# Nanobody design against a halobacterial response regulator receiver protein

The starting design was a nanobody (VHH) that lay with its CDR3 loop along a strand of the target, a response regulator receiver protein from Halobacteria. Its framework and CDR2 rested against a helix and nearby loops, while arginines in CDR1 and CDR2 met target aspartates. None of these binders was made or tested, so all structures and binding effects are predictions.

Target sequence, possibly one domain of the protein: MAPPDRIEHLLLAEDNPGDVRLTKELLKGWDRDPTVHVVSDGADALDFLHQSGEHGDAPRPDVVLLDLNLPRVDGTEVLRELDDDVRDIPVIVLSGTEPGGDKELDDLEDRVQAVAVKPLDVDVLDEVARSVQN

Starting nanobody: QVQLVESGGGSVQAGGSLRLSCAASGVTSDIRIMGWFRQAPGKQREFVAAIRLSDGSTYYADSVKGRFTITRDNAKNTMYLQMDSLKPEDTAVYYCNARELNPSLRTENYWGQGTQVTVSS

The two are predicted to dock like this:
Amino acid sequence: MAPPDRIEHLLLAEDNPGDVRLTKELLKGWDRDPTVHVVSDGADALDFLHQSGEHGDAPRPDVVLLDLNLPRVDGTEVLRELDDDVRDIPVIVLSGTEPGGDKELDDLEDRVQAVAVKPLDVDVLDEVARSVQN
Amino acid sequence: QVQLVESGGGSVQAGGSLRLSCAASGVTSDIRIMGWFRQAPGKQREFVAAIRLSDGSTYYADSVKGRFTITRDNAKNTMYLQMDSLKPEDTAVYYCNARELNPSLRTENYWGQGTQVTVSS
């Protein structure tokens, strides 16, 4: 039995509606049943995480699922622009399957907890939750 | 080393059926999910269906839900994709996929060579 953890709020930053729906379907099979908050571009992701703009009352997420290919402000820029007080929120980068089709993390590798290929496998979430608990 | 070999591709008229097979060898406990992706000419490779090895849960892309069924043979490390009610837009090279979660929590992909499916109207 996995150690107890609390994943009550999950932020999904993803602009593709089909990928949002599939990720939500996969999360229904997960035993944590979090509230899933969806933003569709990097500027909204930053506002949500920083609790600013239209997201001033947003809850602090327990985990972020971040597609790097976001409009306006892409996911690598989101990672660079996070304020220090939210950088400890674990981030799972969602990648596609095309070799060379995704942005490289380079110096950002240390800022992400996991890199998962879409569609998300909830075992990745379990491993991230376990590693944060330790 | 994980090795994946697809078979069962071919040509069929719209409304027809095909069954793809993927024989897997070298599968370890680090392989958590297996599935099928497809790539039509000039398009990105896209998810079709997956099965989680720990509990047999299955997942489908919207475009194939209700028409395709993924299964596996517990004894032979062989995965199947039953494709019914085929449409011309299902025409693609279909790839068997296995995904390993490494200790750094990075997903690694293993791919077969692909098998062509052609659906004529």

Numbering is sequential along each chain and follows no antibody scheme. Each step made replacements in the template, meaning the best nanobody design up to that point.

## Step 1: Ser54Thr/Thr107Leu

Ser54 in CDR2 only grazed target Asp123, whereas Thr107 in CDR3 hydrogen-bonded through its backbone and hydroxyl to the backbone of target Val115 and lay against Ala116 and Val117. The pair was predicted to be severely damaging, and no reliable binding mode emerged. Leucine's bulk and lack of a hydroxyl may have disturbed the strand pairing, although Ser54Thr could have contributed.

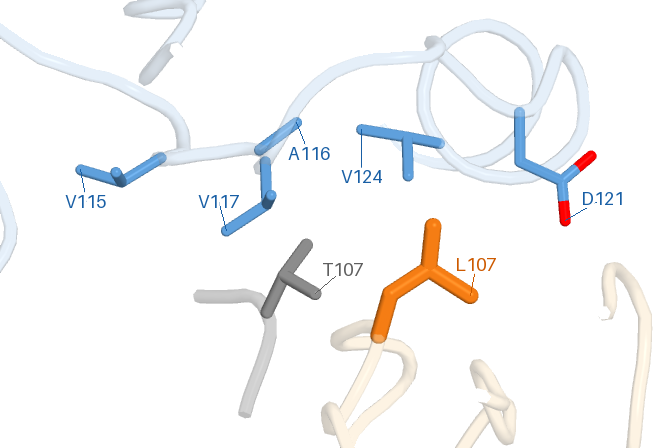
Thr107Leu, with the old side chain in gray, the new one in orange and target Val115, Ala116, Val117, Asp121 and Val124 in blue. Throughout, dashed lines are the polar contacts of just the one model drawn; the description keeps to bonds found in a majority of the models.

## Step 2: Arg32Thr/Leu101Lys

Arg32 in CDR1 formed a salt bridge with target Asp123, and Leu101 in CDR3 rested on target Val124. Replacing them was predicted to be damaging.

Thr32 hardly reached target Asp121 and Asp123, and Lys101 only brushed Glu127. The nanobody shifted, gaining contacts that included a salt bridge from its Lys65 to target Glu25, while its Arg106 lost hydrogen bonds to target Val112 and Gln113. The gains apparently could not offset the lost charge pair and hydrophobic contact.

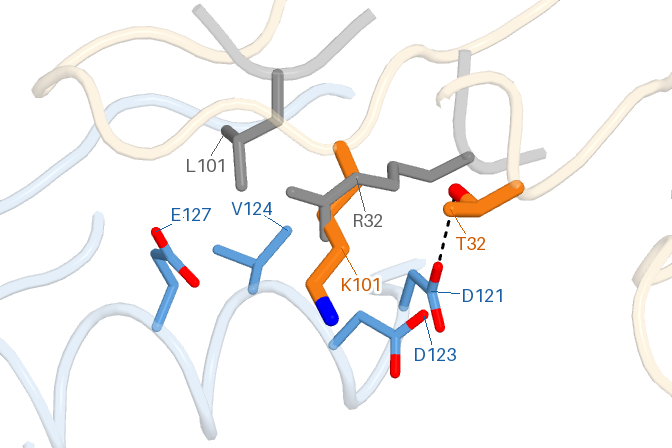
Arg32Thr/Leu101Lys beside target Asp121, Asp123, Val124 and Glu127.

## Step 3: Arg99Met/Leu105Met

In CDR3, Arg99 hydrogen-bonded to the backbone of target Val117, Lys118 and Pro119, while Leu105 touched target Ala114 and Glu127 and paired backbones with Val115. The two methionines were predicted to be highly damaging, leaving the nanobody without a dependable placement. Methionine cannot donate arginine's side-chain hydrogen bonds, which was plausibly part of the cost.

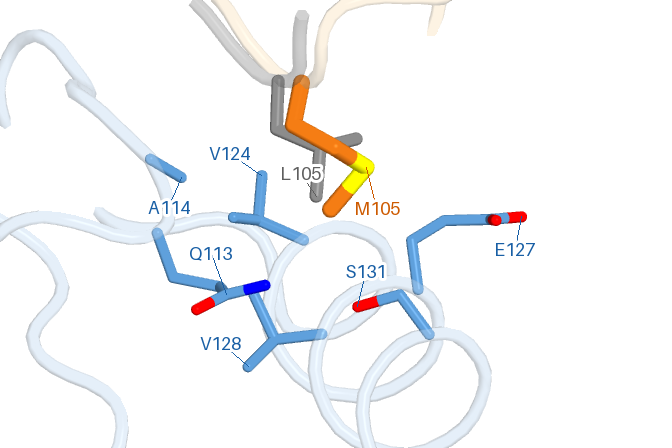
Leu105Met among target Ala114, Val124, Glu127 and Val128.

## Step 4: Tyr59Lys/Thr107Ser

Tyr59 in CDR2 leaned on target Leu26, and Thr107 followed the target strand from Val115 to Val117. A strongly damaging effect was predicted, and the complex could not be modelled with confidence. Serine kept the hydroxyl but lacked threonine's methyl group, while lysine exchanged an aromatic ring for a charged chain, so packing may have suffered at either site.

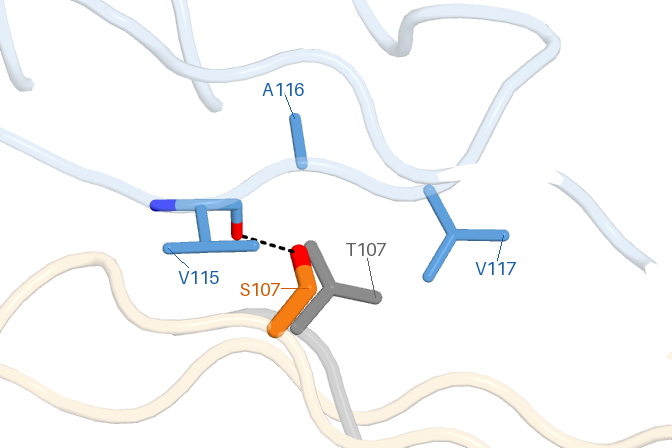
Thr107Ser alongside target Val115, Ala116 and Val117.

## Step 5: Ile33Met/Ser54Gly

Ile33 in CDR1 and Ser54 in CDR2 made only glancing contact with target Asp121 and Asp123, respectively. This combination was predicted to be advantageous and became the template.

Met33 settled against target Asp121, Gly54 had no lasting contact, and nanobody Lys65 gained a salt bridge to target Glu25. The longer, unbranched methionine may have filled a gap, or glycine may have relaxed CDR2; their effects could not be separated.

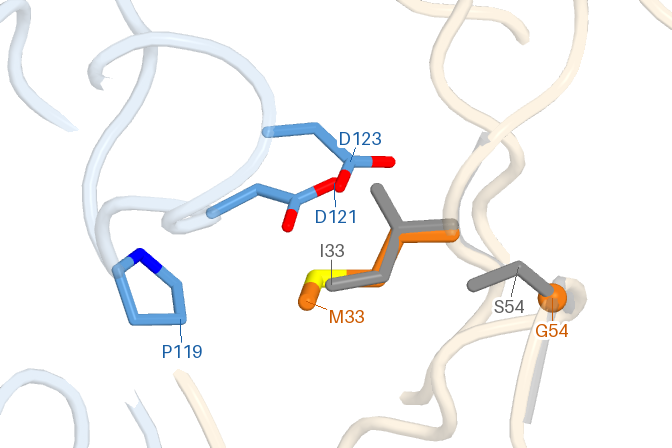
Ile33Met/Ser54Gly near target Pro119, Asp121 and Asp123.

## Step 6: Tyr59Phe/Arg106Ala

Tyr59 contacted target Leu26. Arg106 in CDR3 formed a salt bridge with target Glu109, hydrogen-bonded to the backbone of Glu109 and Gln113, and lay over Ala114 and Val115. The replacements were predicted to be damaging.

Phe59 touched target Glu25 and Leu26, but Ala106 scarcely reached Val115, and nanobody Leu105 lost its backbone bond to that valine. This suggested that the arginine had both anchored CDR3 and helped align its neighbours with the strand.

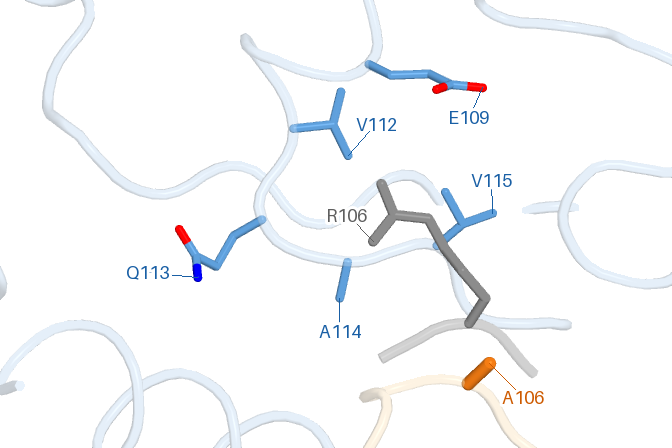
Arg106Ala with target Glu109, Gln113, Ala114 and Val115.

## Step 7: Tyr59Glu/Arg99Pro

Tyr59 sat on target Leu26, and Arg99 bonded to the target backbone from Val117 to Pro119. The prediction for this pair was a damaging change.

Glu59 still touched target Leu26, whereas Pro99 kept only a contact with Val117, having no hydrogen-bond donor. The bridge from nanobody Lys65 to target Glu25 also disappeared, perhaps because the new glutamate competed for the lysine.

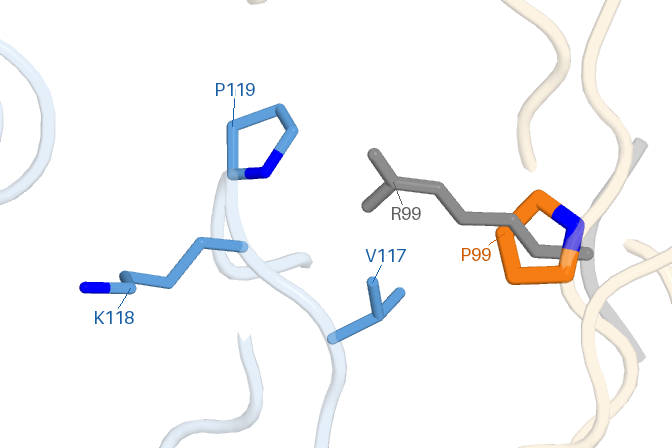
Arg99Pro facing target Val117, Lys118 and Pro119.

## Step 8: Arg52Asp/Asn109Leu

Arg52 in CDR2 made salt bridges to target Asp121 and Asp123, and Asn109 in CDR3 rested against target Val117. Changing both was predicted to be severely damaging, with no trustworthy bound arrangement. An aspartate facing target aspartates would probably be repelled, though the leucine's share remained unknown.

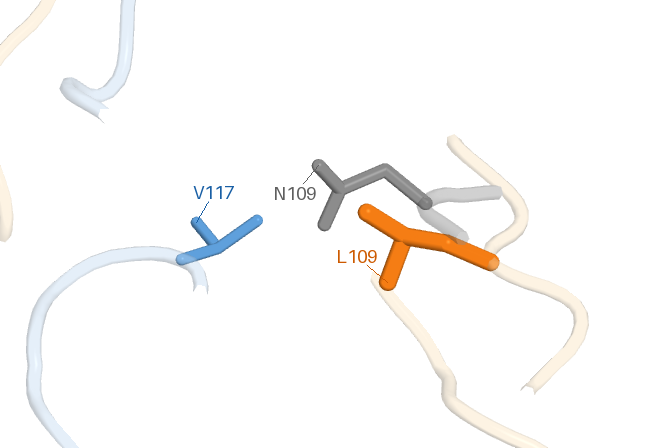
Asn109Leu beside target Val117, with the variant laid onto the template's pose.

## Step 9: Arg32Asn/Thr107Met

In the template, Arg32 paired with target Asp123 and Glu127, while Thr107 bonded to target Val115 and touched Ala116 and Val117. These replacements were predicted to be damaging.

Asn32 hydrogen-bonded to target Asp121 in place of the salt bridges. Met107 kept the backbone pairing with target Val115 and contacted Ala116 and Val124, but the hydroxyl bond and Val117 contact were gone. The new interactions seemed a poor exchange for the old ones.

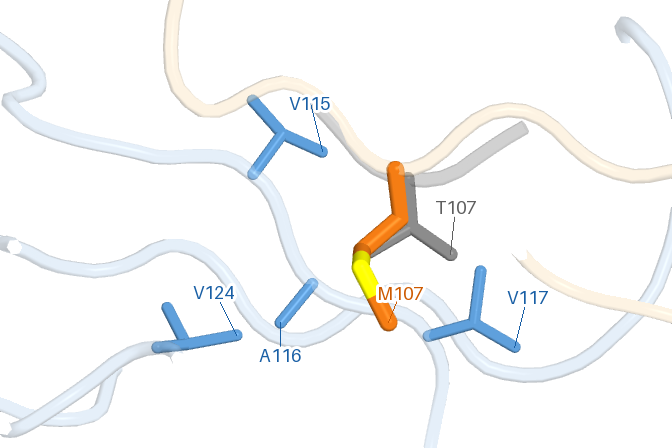
Thr107Met with target Val115, Ala116, Val117 and Val124.

## Step 10: Arg99Glu/Leu105Phe

Arg99 held the backbone of target Val117 through Pro119, and Leu105 nestled among target Ala114, Glu127 and Val128. Together the replacements were predicted to be highly damaging, and no credible complex resulted. Glutamate would point negative charge at backbone carbonyl oxygens, and phenylalanine may have been too large for the space between strand and helix.

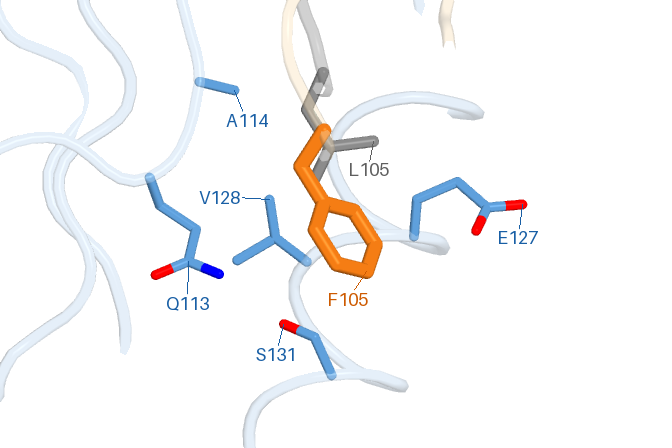
Leu105Phe among target Gln113, Ala114, Glu127 and Val128.

## Step 11: Arg32Phe/Leu101Met

Arg32 bridged to target Asp123 and Glu127, and Leu101 covered target Val124. The effect was predicted to be strongly damaging.

Phe32 lay against target Asp121 and Met101 stayed on Val124, while nanobody Leu105 lost touch with target Glu127. A nonpolar ring probably suited this acidic patch poorly, although the contacts did not fully explain so large a decline.

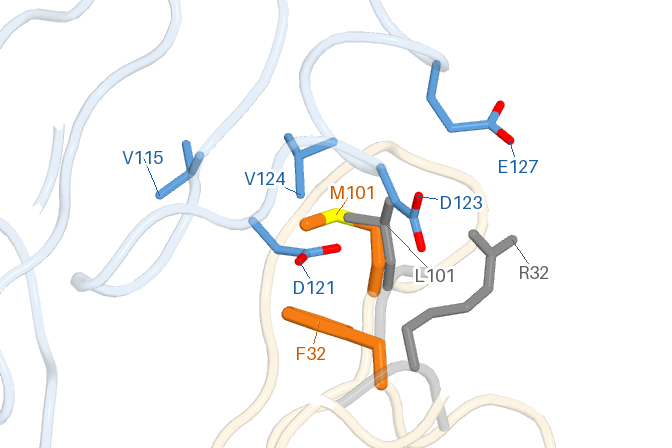
Arg32Phe/Leu101Met near target Asp121, Asp123, Val124 and Glu127.

## Step 12: Arg52Leu/Asn109Ser

Arg52 engaged target Asp121 and Asp123, and Asn109 contacted target Val117. The pair was predicted to be severely damaging, and the nanobody's position became uncertain. No negative charge was introduced here, so simply losing the salt bridges may have been enough, possibly compounded by serine's smaller contact surface.

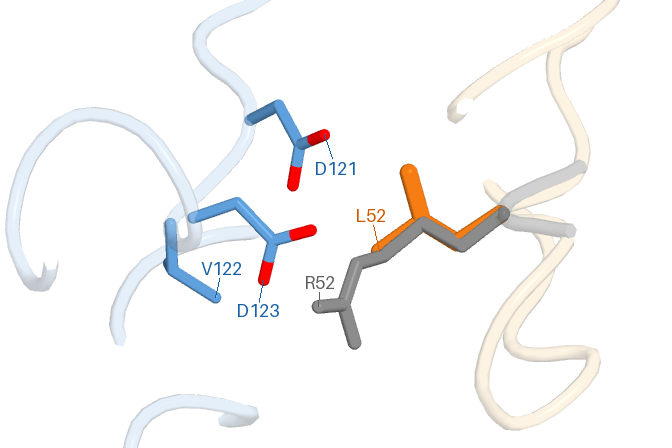
Arg52Leu near target Asp121, Val122 and Asp123, superimposed on the template's pose.

## Step 13: Arg52Leu/Tyr59Ile

Both positions lay in CDR2, with Arg52 facing target Asp121 and Asp123 and Tyr59 against target Leu26. A highly damaging outcome was predicted, without a well-defined interface. Arg52Leu had now fared alike with different partners, which pointed to the missing arginine without isolating it.

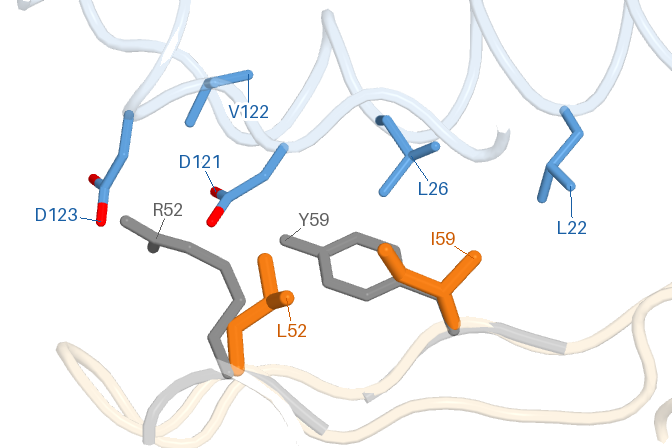
Arg52Leu/Tyr59Ile with target Leu22, Leu26, Asp121 and Asp123, overlaid on the template's pose.

## Step 14: Arg52Ile/Arg99Gln

Arg52 paired with target Asp121 and Asp123, while Arg99 bonded to the target backbone just before them. Their joint replacement was predicted to be strongly damaging and gave no reliable bound structure. Isoleucine cannot form salt bridges, and the shorter, neutral glutamine probably could not span the carbonyls that arginine had reached.

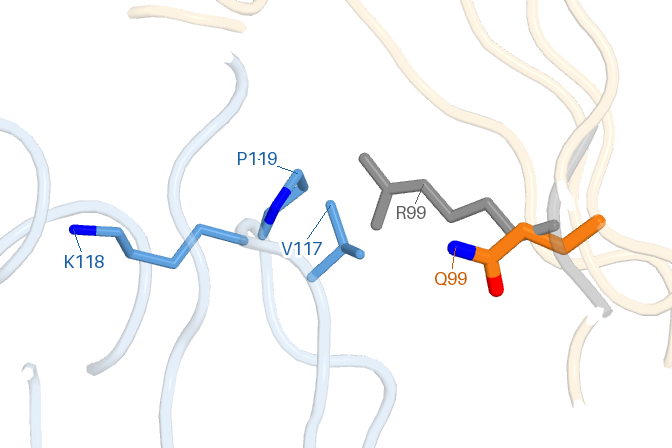
Arg99Gln beside target Val117, Lys118 and Pro119, placed in the template's pose.

## Step 15: Arg32Lys/Arg52Glu

Arg32 and Arg52 shared target Asp123 and also reached target Glu127 and Asp121, respectively. This change was predicted to be severely damaging, and its contacts could not be assigned with confidence. Lysine preserved the positive charge at position 32, making the charge reversal at 52 the likelier cause.

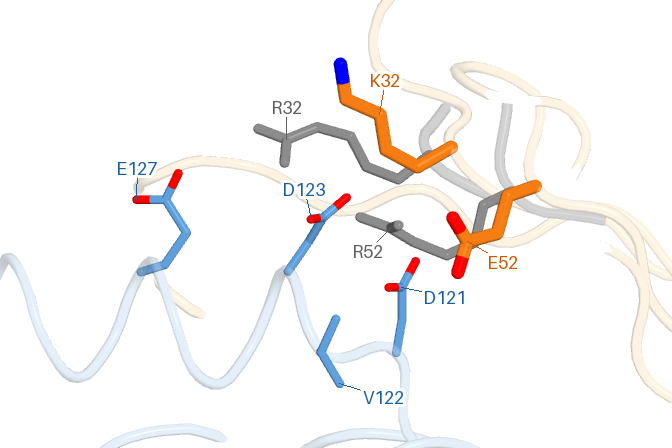
Arg32Lys/Arg52Glu facing target Asp121, Asp123 and Glu127.

## Step 16: Ser104Arg/Asn109Gln

In CDR3, Ser104 just skimmed target Gln113, and Asn109 lay on target Val117. The replacements were predicted to be advantageous, and both were kept.

Arg104 formed a salt bridge with target Glu109, and nanobody Gln109 reached target Thr97 as well as Val117. Nanobody Tyr60 gained a backbone hydrogen bond to target Arg21, while Arg99 lost its packing against target Pro119 but kept the hydrogen bond. Added charge pairing, glutamine's longer reach or both could explain the gain.

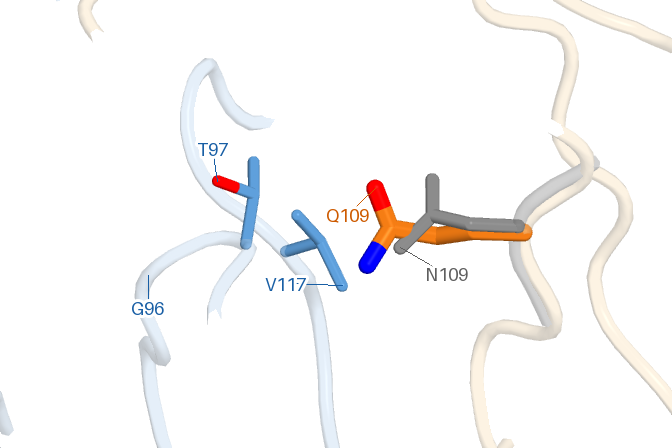
Asn109Gln with target Gly96, Thr97 and Val117.

## The resulting design

The best design overall came from step 16 and carried Ile33Met/Ser54Gly/Ser104Arg/Asn109Gln. Relative to the start, this set was predicted to be strongly advantageous, and its interface was modelled with confidence.

Final nanobody: QVQLVESGGGSVQAGGSLRLSCAASGVTSDIRMMGWFRQAPGKQREFVAAIRLGDGSTYYADSVKGRFTITRDNAKNTMYLQMDSLKPEDTAVYYCNARELNPRLRTEQYWGQGTQVTVSS

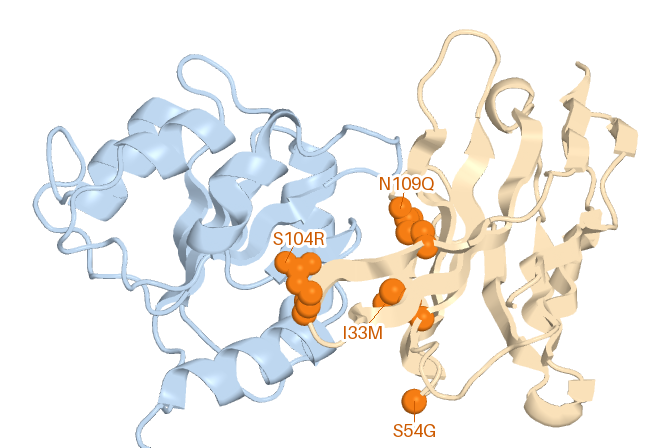
The whole final complex, with the target in pale blue, the nanobody in pale orange and the side chains that differ from the start as orange spheres.

## What the target wants from a binder

The predictions favored positive side chains opposite the target's acidic patches: nanobody Arg32 and Arg52 around target Asp121 and Asp123, and Arg104 and Arg106 at target Glu109. Because replacements came in pairs, each position's role is inferred. The case was strongest for Arg52, since every variant lacking it lost a dependable binding mode.

Along the target strand and adjoining loop, the favored CDR3 offered hydrogen-bond donors, Arg99 and Thr107, to the exposed backbone. Nanobody Leu101 and Leu105 supplied medium-sized hydrophobic side chains against target Val124, Ala114 and Val128, and an aromatic residue at 59 covered target Leu26. Framework Phe37, Phe47 and Trp111 added packing but were never varied.

Predicted gains came from lightly engaged positions, with longer side chains at 33, 104 and 109 and glycine at 54. The predictions argued against neutralizing or reversing the interface arginines, resizing Thr107, or giving up the CDR3 leucines. They favored keeping that core and extending contacts around its edge.